Computational notebook: an antibody Fv against a BrnT family toxin

The target was a BrnT family toxin from Pseudomonadota, possibly one domain of it; BrnT proteins are the toxin halves of bacterial toxin-antitoxin pairs. Every structure and every outcome below was computed from modelled complexes of target and binder, and none was measured.

Target sequence: MFDGPVMTEEDARLAYGEQRINLIGMLHGQVVHLTYTERGDDLHIISLRKASSHETRQFARWVSSHP

Starting Fv, VH then VL: VH: QVQLKQSGPGLVQPSQSLSITCTVSGFSLSDYIIHWVRQSPGKGLEWLGLILSNPLKAYSPAFISRLSISEDNSKSQVFFKMNSLQADDTAIYFCARMDIKNDRFALDYWGQGTSVTVSS VL: DIVMTQSQKFMSTTVGDRVSITCKASQNIEDGLAWYQQKPGQSPKLLIYSASNRYTGVPDRFTGSGSGTDFTLTISNMQSEDLADYFCQQSYGTPILTFGGGTKLEIK

Modelled complex:
Amino acid sequence: MFDGPVMTEEDARLAYGEQRINLIGMLHGQVVHLTYTERGDDLHIISLRKASSHETRQFARWVSSHP
Amino acid sequence: QVQLKQSGPGLVQPSQSLSITCTVSGFSLSDYIIHWVRQSPGKGLEWLGLILSNPLKAYSPAFISRLSISEDNSKSQVFFKMNSLQADDTAIYFCARMDIKNDRFALDYWGQGTSVTVSS
Amino acid sequence: DIVMTQSQKFMSTTVGDRVSITCKASQNIEDGLAWYQQKPGQSPKLLIYSASNRYTGVPDRFTGSGSGTDFTLTISNMQSEDLADYFCQQSYGTPILTFGGGTKLEIK
Repeated sequence: MFDGPVMTEEDARLAYGEQRINLIGMLHGQVVHLTYTERGDDLHIISLRKASSHETRQFARWVSSHP
Repeated sequence: QVQLKQSGPGLVQPSQSLSITCTVSGFSLSDYIIHWVRQSPGKGLEWLGLILSNPLKAYSPAFISRLSISEDNSKSQVFFKMNSLQADDTAIYFCARMDIKNDRFALDYWGQGTSVTVSS
Repeated sequence: DIVMTQSQKFMSTTVGDRVSITCKASQNIEDGLAWYQQKPGQSPKLLIYSASNRYTGVPDRFTGSGSGTDFTLTISNMQSEDLADYFCQQSYGTPILTFGGGTKLEIK
């Protein structure tokens, strides 16, 4: 699905709520930012966009330190 | 040659379901994101949802309660189902391929459209 | 939700003219914008991605510009085959895609 490692972090959450996960990873040769939740057996995407220049550099540094 | 072919036109009674199959050729579903978009005179183009691959899907908030998208990668098919249709769901429904390579994030190939009329 | 506005619903022009179609985002979308051309009875065709990059096979008379909230599609040396509807689309925020209302070009 994603090419190689992914950076994830929990997002702010409602007290009763779904856990939202922010992800930066390589998808189809492009560094993307994705927000999703788990819903049963499905992963529901809330947002999907290209990573910003800052996020891309953050991801590249993170990958270099976690070979 | 890249193609997205949709099932034919539909006449739907109110409260019934709409099902459309998008059959793709010239590319693998595993390499692209498939979106569903509809077009009507009153509302223009409306994004309905996407599938990246099972289980990764998204639905527009306006449609999430009655929309289901799935795929069978072995048949190169994406399935669209929408329940509880009403008259204002009359539109042309498209599947379209999103290319994200090289920062494109755009719909580069579209199906021919499926004209759906919901009779009153 | 991000709203895309094309304030010009109709524009009249002549062959050889320069035409500019505008699109405004309700929030900063950086360069996450695409332009589509749609002729009657046909599916949309991609013209411009990432605000300013021409898609493969698109004539160089089509130019996209802008970033942030204000975007422009410019057609230089207008041709008769350019008679169509033109739509912008954001791919930066929420919902994942939002489209402008469209601008219809008519030849005088």

Binder residues carry the prefix H: or L: and are numbered sequentially along each chain; residues without a prefix belong to the target. The site was mostly strand, running from L27 to K50, with M1, F2, H28 and D41 in loops beside it. It mixed greasy side chains (L27, V32, L34, I45, I46) with charged ones (R39, D42, R49, K50). In the starting model, CDR-H2 covered M1, L27 and the D42 to I45 stretch, with H:K57 in a salt bridge to D42. CDR-H1 met H28 through its backbone, CDR-H3 lay over Q30 and K50, and the light chain reached I46, S47, R49 and K50.

1. The first candidate carried L:T94A, in CDR-L3. It was superior to the starting design by the score and became the template. L:T94 had made only slight contact with I46 and S47, whereas L:A94 formed a backbone-to-backbone H-bond with L48, and neighbouring L:P95 now packed against I45 and I46. The smaller, nonpolar alanine may have let the loop sit closer to the strand.

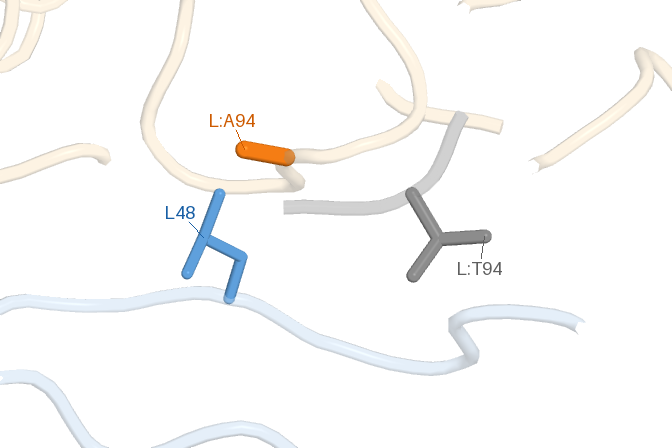
Close-up of L:T94A with target residue L48, old side chain gray, new one orange and target blue, the old binder laid onto the new pose. In every panel, a dashed line is a polar contact in that particular model; some don't hold up in repeat predictions, and the text doesn't count them.

2. The next substitution was H:D31E, in CDR-H1. By the score it was level with the template, which stayed as it was. The backbone of residue 31 made an H-bond to H28 both before and after. Glutamate keeps the acid's charge and adds only length, which probably explains the small effect.

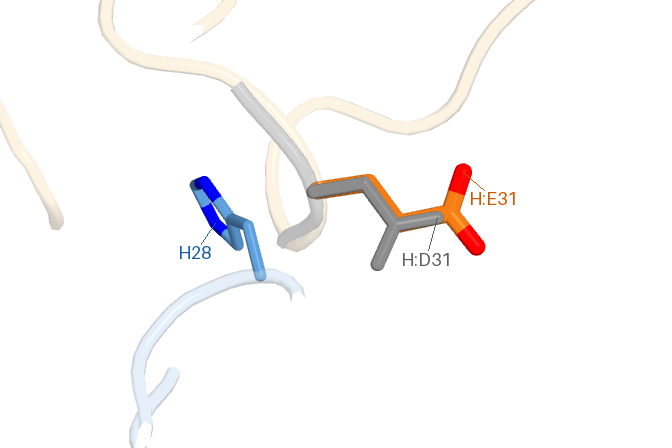
Close-up of H:D31E with target residue H28.

3. H:L50W put a large aromatic ring at the start of CDR-H2. The candidate was far inferior by the score, and the template was kept. H:L50 had only grazed I45; H:W50 packed fully on it. Meanwhile H:D31 lost its backbone H-bond to H28, and H:P55 lost both its packing on D42 and its backbone pairing with L43. The ring was probably too bulky for the loops around it to hold their places.

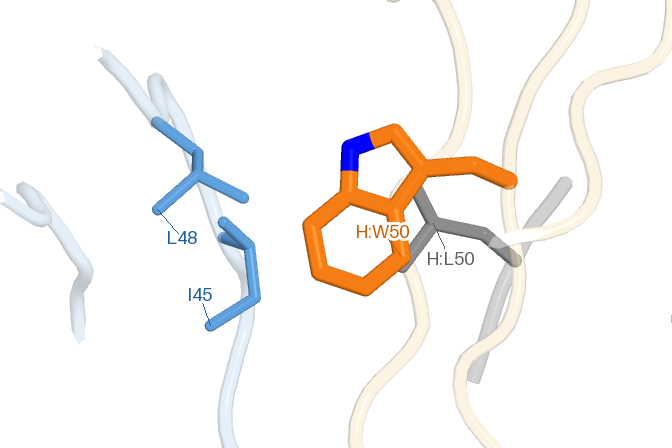
Close-up of H:L50W with target residues I45 and L48.

4. L:P95M exchanged a CDR-L3 proline for a longer, flexible side chain. The result was inferior by the score, so the template did not change. L:P95 had packed on I45, I46 and S47, but L:M95 kept no lasting contact with the target, and the backbone H-bond from L:A94 to L48 disappeared too. Methionine's flexibility may have cost the loop its shape.

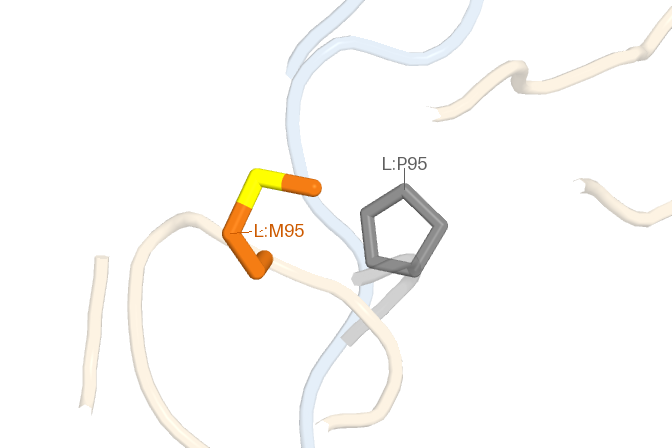
Close-up of L:P95M, the old binder laid onto the new pose, with no target residue near enough to be drawn.

5. H:L52F/H:S53F placed two phenylalanines side by side in CDR-H2. The pair was inferior by the score and was not carried forward. H:L52 had packed on M1 and L27; H:F52 spread over F2, L27, L34 and I45. H:S53 had scarcely met M1, while H:F53 covered M1 and F2. The contacts grew, so they do not explain the result, and this candidate could not say which ring was at fault.

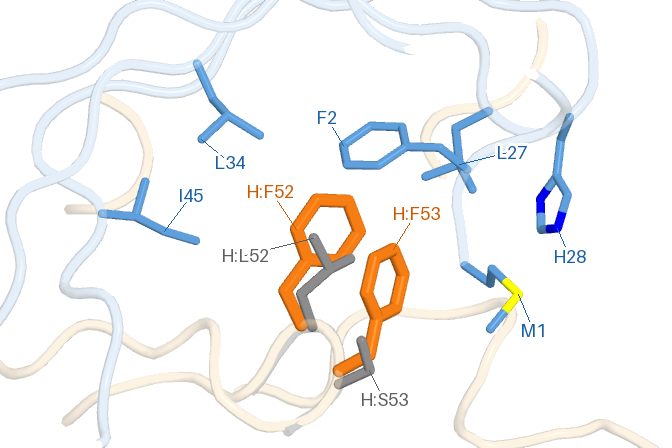
Close-up of H:L52F/H:S53F with target residues M1, F2, L27, H28, L34 and I45.

6. H:A58N introduced a polar side chain near the end of CDR-H2. It was far inferior by the score; the template stood. H:A58 had touched H44 and I45 lightly. H:N58 made H-bonds to H44 and to the backbone of I45, yet H:D31 lost its H-bond to H28, H:P55 its packing on D42 and L:P95 its packing on I46. The new polar contacts apparently did not repay those losses.

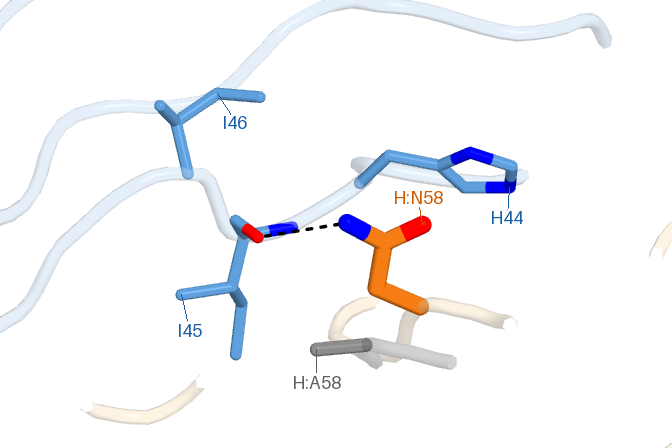
Close-up of H:A58N with target residues H44, I45 and I46.

7. H:L52Y tried an aromatic ring with a hydroxyl in CDR-H2. This candidate was far inferior by the score, leaving the template in place. H:Y52 still packed on M1 and L27, as the leucine had, and its side chain added an H-bond to the backbone of M1. Nothing in the contacts accounts for so large a drop; the extra bulk is one possible cause.

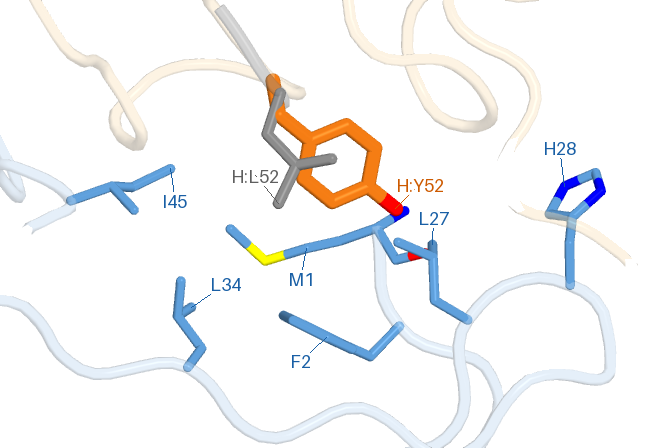
Close-up of H:L52Y with target residues M1, F2, L27, H28, L34 and I45.

8. H:P55V/H:A58W changed two CDR-H2 positions together. The double substitution was far inferior by the score, and the template was retained. H:P55 had packed on D42 and L43 and paired with L43 through its backbone, while H:A58 had made light contact with H44 and I45. The model gave no trustworthy placement for either new residue, so the cause, and each substitution's share of it, stayed open.

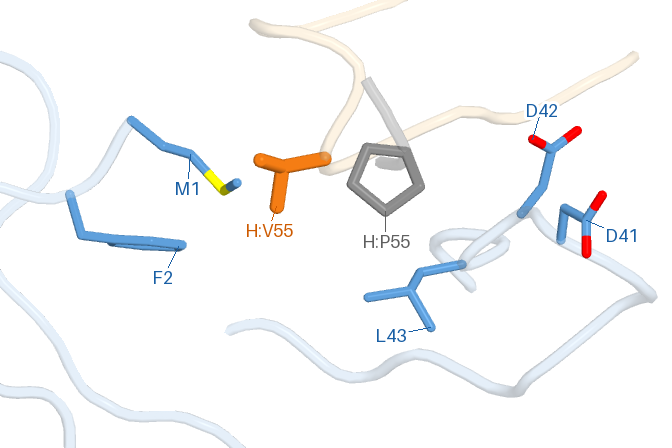
Close-up of H:P55V with target residues M1, F2, D41, D42 and L43, the variant laid onto the earlier design's pose.

9. H:S53F/H:R104E joined a CDR-H2 phenylalanine to a charge reversal in CDR-H3. The candidate was superior by the score and became the new template. H:S53 had scarcely met M1; H:F53 packed on M1 and F2, a natural match of greasy surfaces. Neither H:R104 nor H:E104 held a lasting contact in these models. Because the two arrived together, the gain could not be assigned to either.

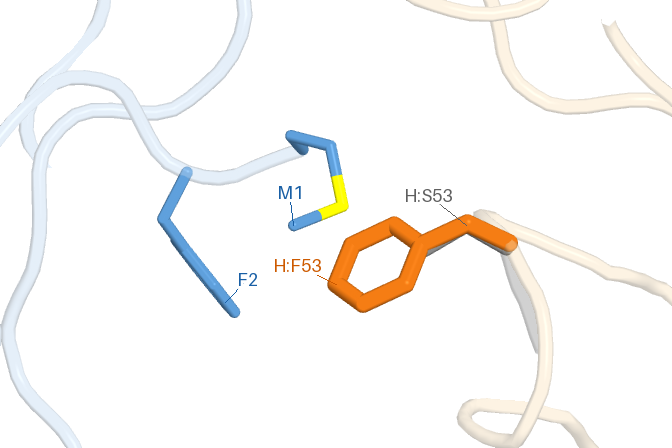
Close-up of H:S53F with target residues M1 and F2.

10. H:F53L/L:P95S altered one position in each chain. It was far inferior to the new template by the score and was dropped. H:L53 kept M1 but not F2, as might be expected of a smaller side chain without a ring. L:S95 only skimmed I46, S47 and L48, where the proline had packed on I45, I46 and S47. Both changes weakened packing, and their effects could not be separated.

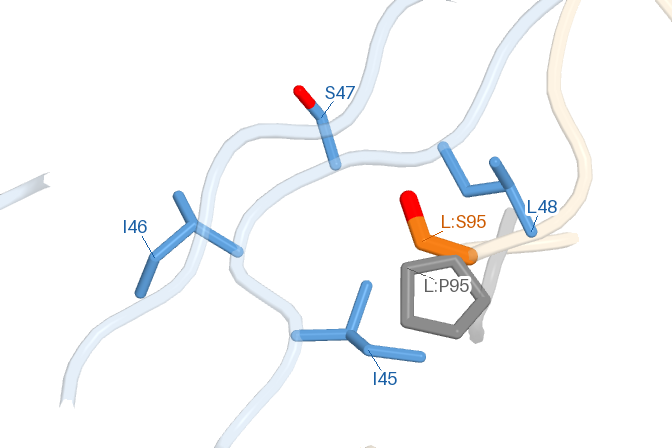
Close-up of L:P95S with target residues I45, I46, S47 and L48.

11. H:D31E was tried again, now on the template with H:F53 and H:E104. It was level by the score, and the template was unchanged. The backbone H-bond to H28 was present with either acid, in keeping with a side chain that contributed little of its own.

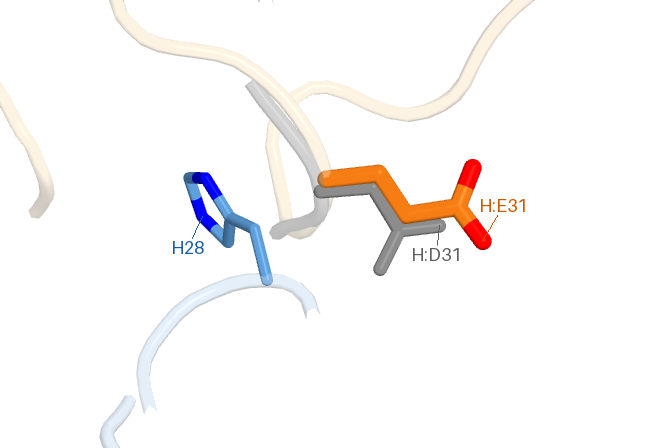
Close-up of H:D31E with target residue H28.

12. H:I33F set an aromatic ring in CDR-H1. This candidate was superior by the score and became the template. H:I33 had touched H28 and L48 only lightly, while H:F33 packed on L27. Around it, H:L52 moved from L27 to I45, and H:D31 and H:Y32 packed on H28. The larger nonpolar ring probably covered L27 better, freeing the leucine for I45.

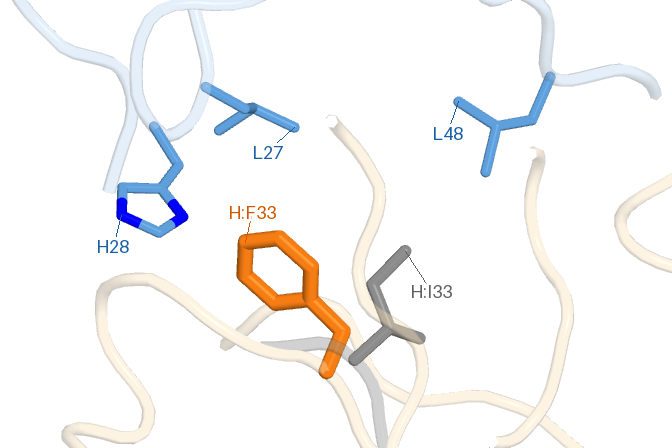
Close-up of H:I33F with target residues L27, H28 and L48.

13. H:L52F was then tested alone beside H:F33. It was far inferior by the score, and the template stayed. H:F52 packed on M1, F2 and L27 instead of I45. H:F33 shifted off L27 to L48, and both H:F53 and H:L56 lost their packing on F2. The new ring seems to have competed with its neighbours for the same greasy patch.

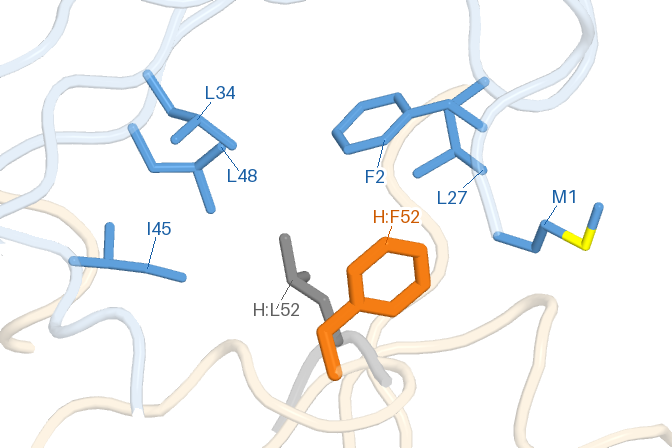
Close-up of H:L52F with target residues M1, F2, L27, L34, I45 and L48.

14. H:K101W replaced a CDR-H3 lysine with a large aromatic. The candidate was inferior by the score, and the template was kept. H:K101 had packed on Q30 and made a backbone H-bond to K50; H:W101 packed on H28 instead. H:I100 also lost V32, and H:D31 came near D3, a like charge. Losing the contacts at Q30 and K50 probably outweighed the one gained.

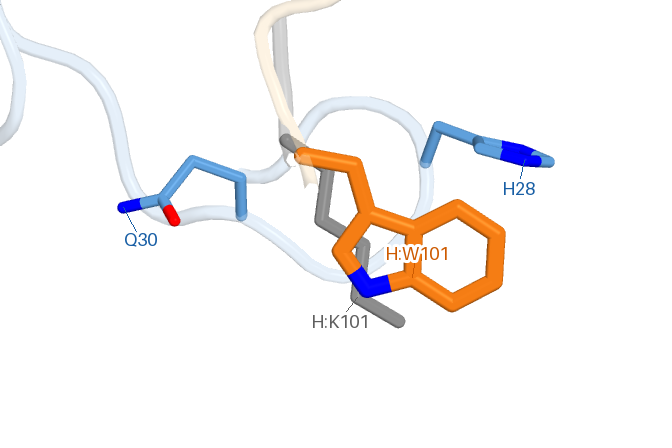
Close-up of H:K101W with target residues H28 and Q30.

15. H:D31E came up once more, on the template with H:F33. By the score it matched the template, which was not replaced. H:E31 still packed on H28 but lost the backbone H-bond there, and H:Y32 lost its packing on H28. The side chain of H:K101 gained an H-bond to the backbone of H28, which may have balanced the account.

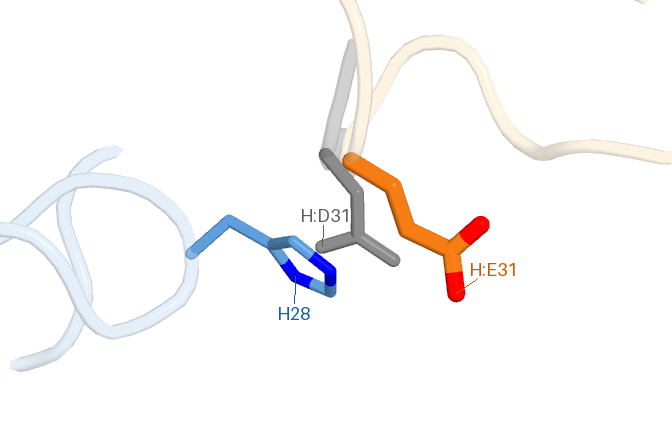
Close-up of H:D31E with target residue H28.

The best design overall was therefore the template from candidate 12, carrying L:T94A, H:S53F, H:R104E and H:I33F. It was far superior to the starting design by the score, and its interface was modelled with confidence. In this final model H:E104 formed a salt bridge with K50, a contact not seen when the substitution first came in.

Final design, VH then VL: VH: QVQLKQSGPGLVQPSQSLSITCTVSGFSLSDYFIHWVRQSPGKGLEWLGLILFNPLKAYSPAFISRLSISEDNSKSQVFFKMNSLQADDTAIYFCARMDIKNDEFALDYWGQGTSVTVSS VL: DIVMTQSQKFMSTTVGDRVSITCKASQNIEDGLAWYQQKPGQSPKLLIYSASNRYTGVPDRFTGSGSGTDFTLTISNMQSEDLADYFCQQSYGAPILTFGGGTKLEIK

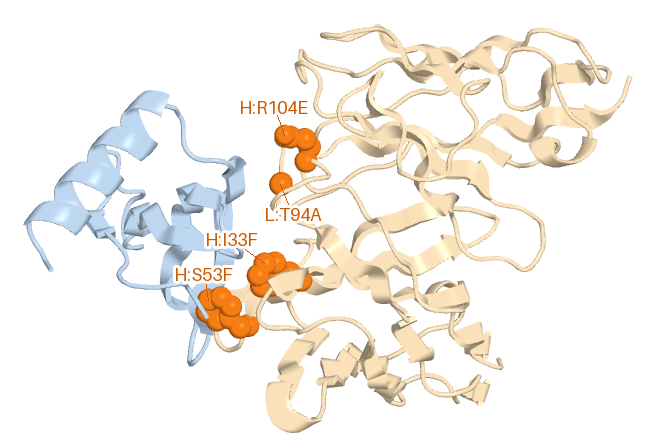
The whole final complex, target pale blue and binder pale orange, with the side chains that differ from the start as orange spheres.

What this target wants, as far as the predictions favor anything, is a CDR-H2 that lies snugly along the D42 to I45 strand, with greasy side chains on either side. H:K57 suits D42 by charge and was never varied. H:P55 pairs with L43 and is best left alone, though its one replacement came with another change. Position H:52 favors leucine: phenylalanine and tyrosine there scored lower each time, even when they made more contacts. H:50 also favors leucine over tryptophan, and H:58 favors small alanine over asparagine.

Aromatic rings were predicted to help in particular places. Phenylalanine at H:33 suits L27. At H:53 it suits M1 and F2, though it never appeared without a partner substitution, so its own worth is unproven. An acid at H:104 is reasonable opposite K50, with the same doubt. H:K101 is favored over tryptophan, and H:31 accepts either acid.

In the light chain, alanine at L:94 is favored beside L48, and proline at L:95 should stay: methionine scored lower, and serine did so in a pair. The habit to avoid is judging a substitution by its new contacts alone, since several candidates gained contacts at the changed residue while the loops around it lost theirs.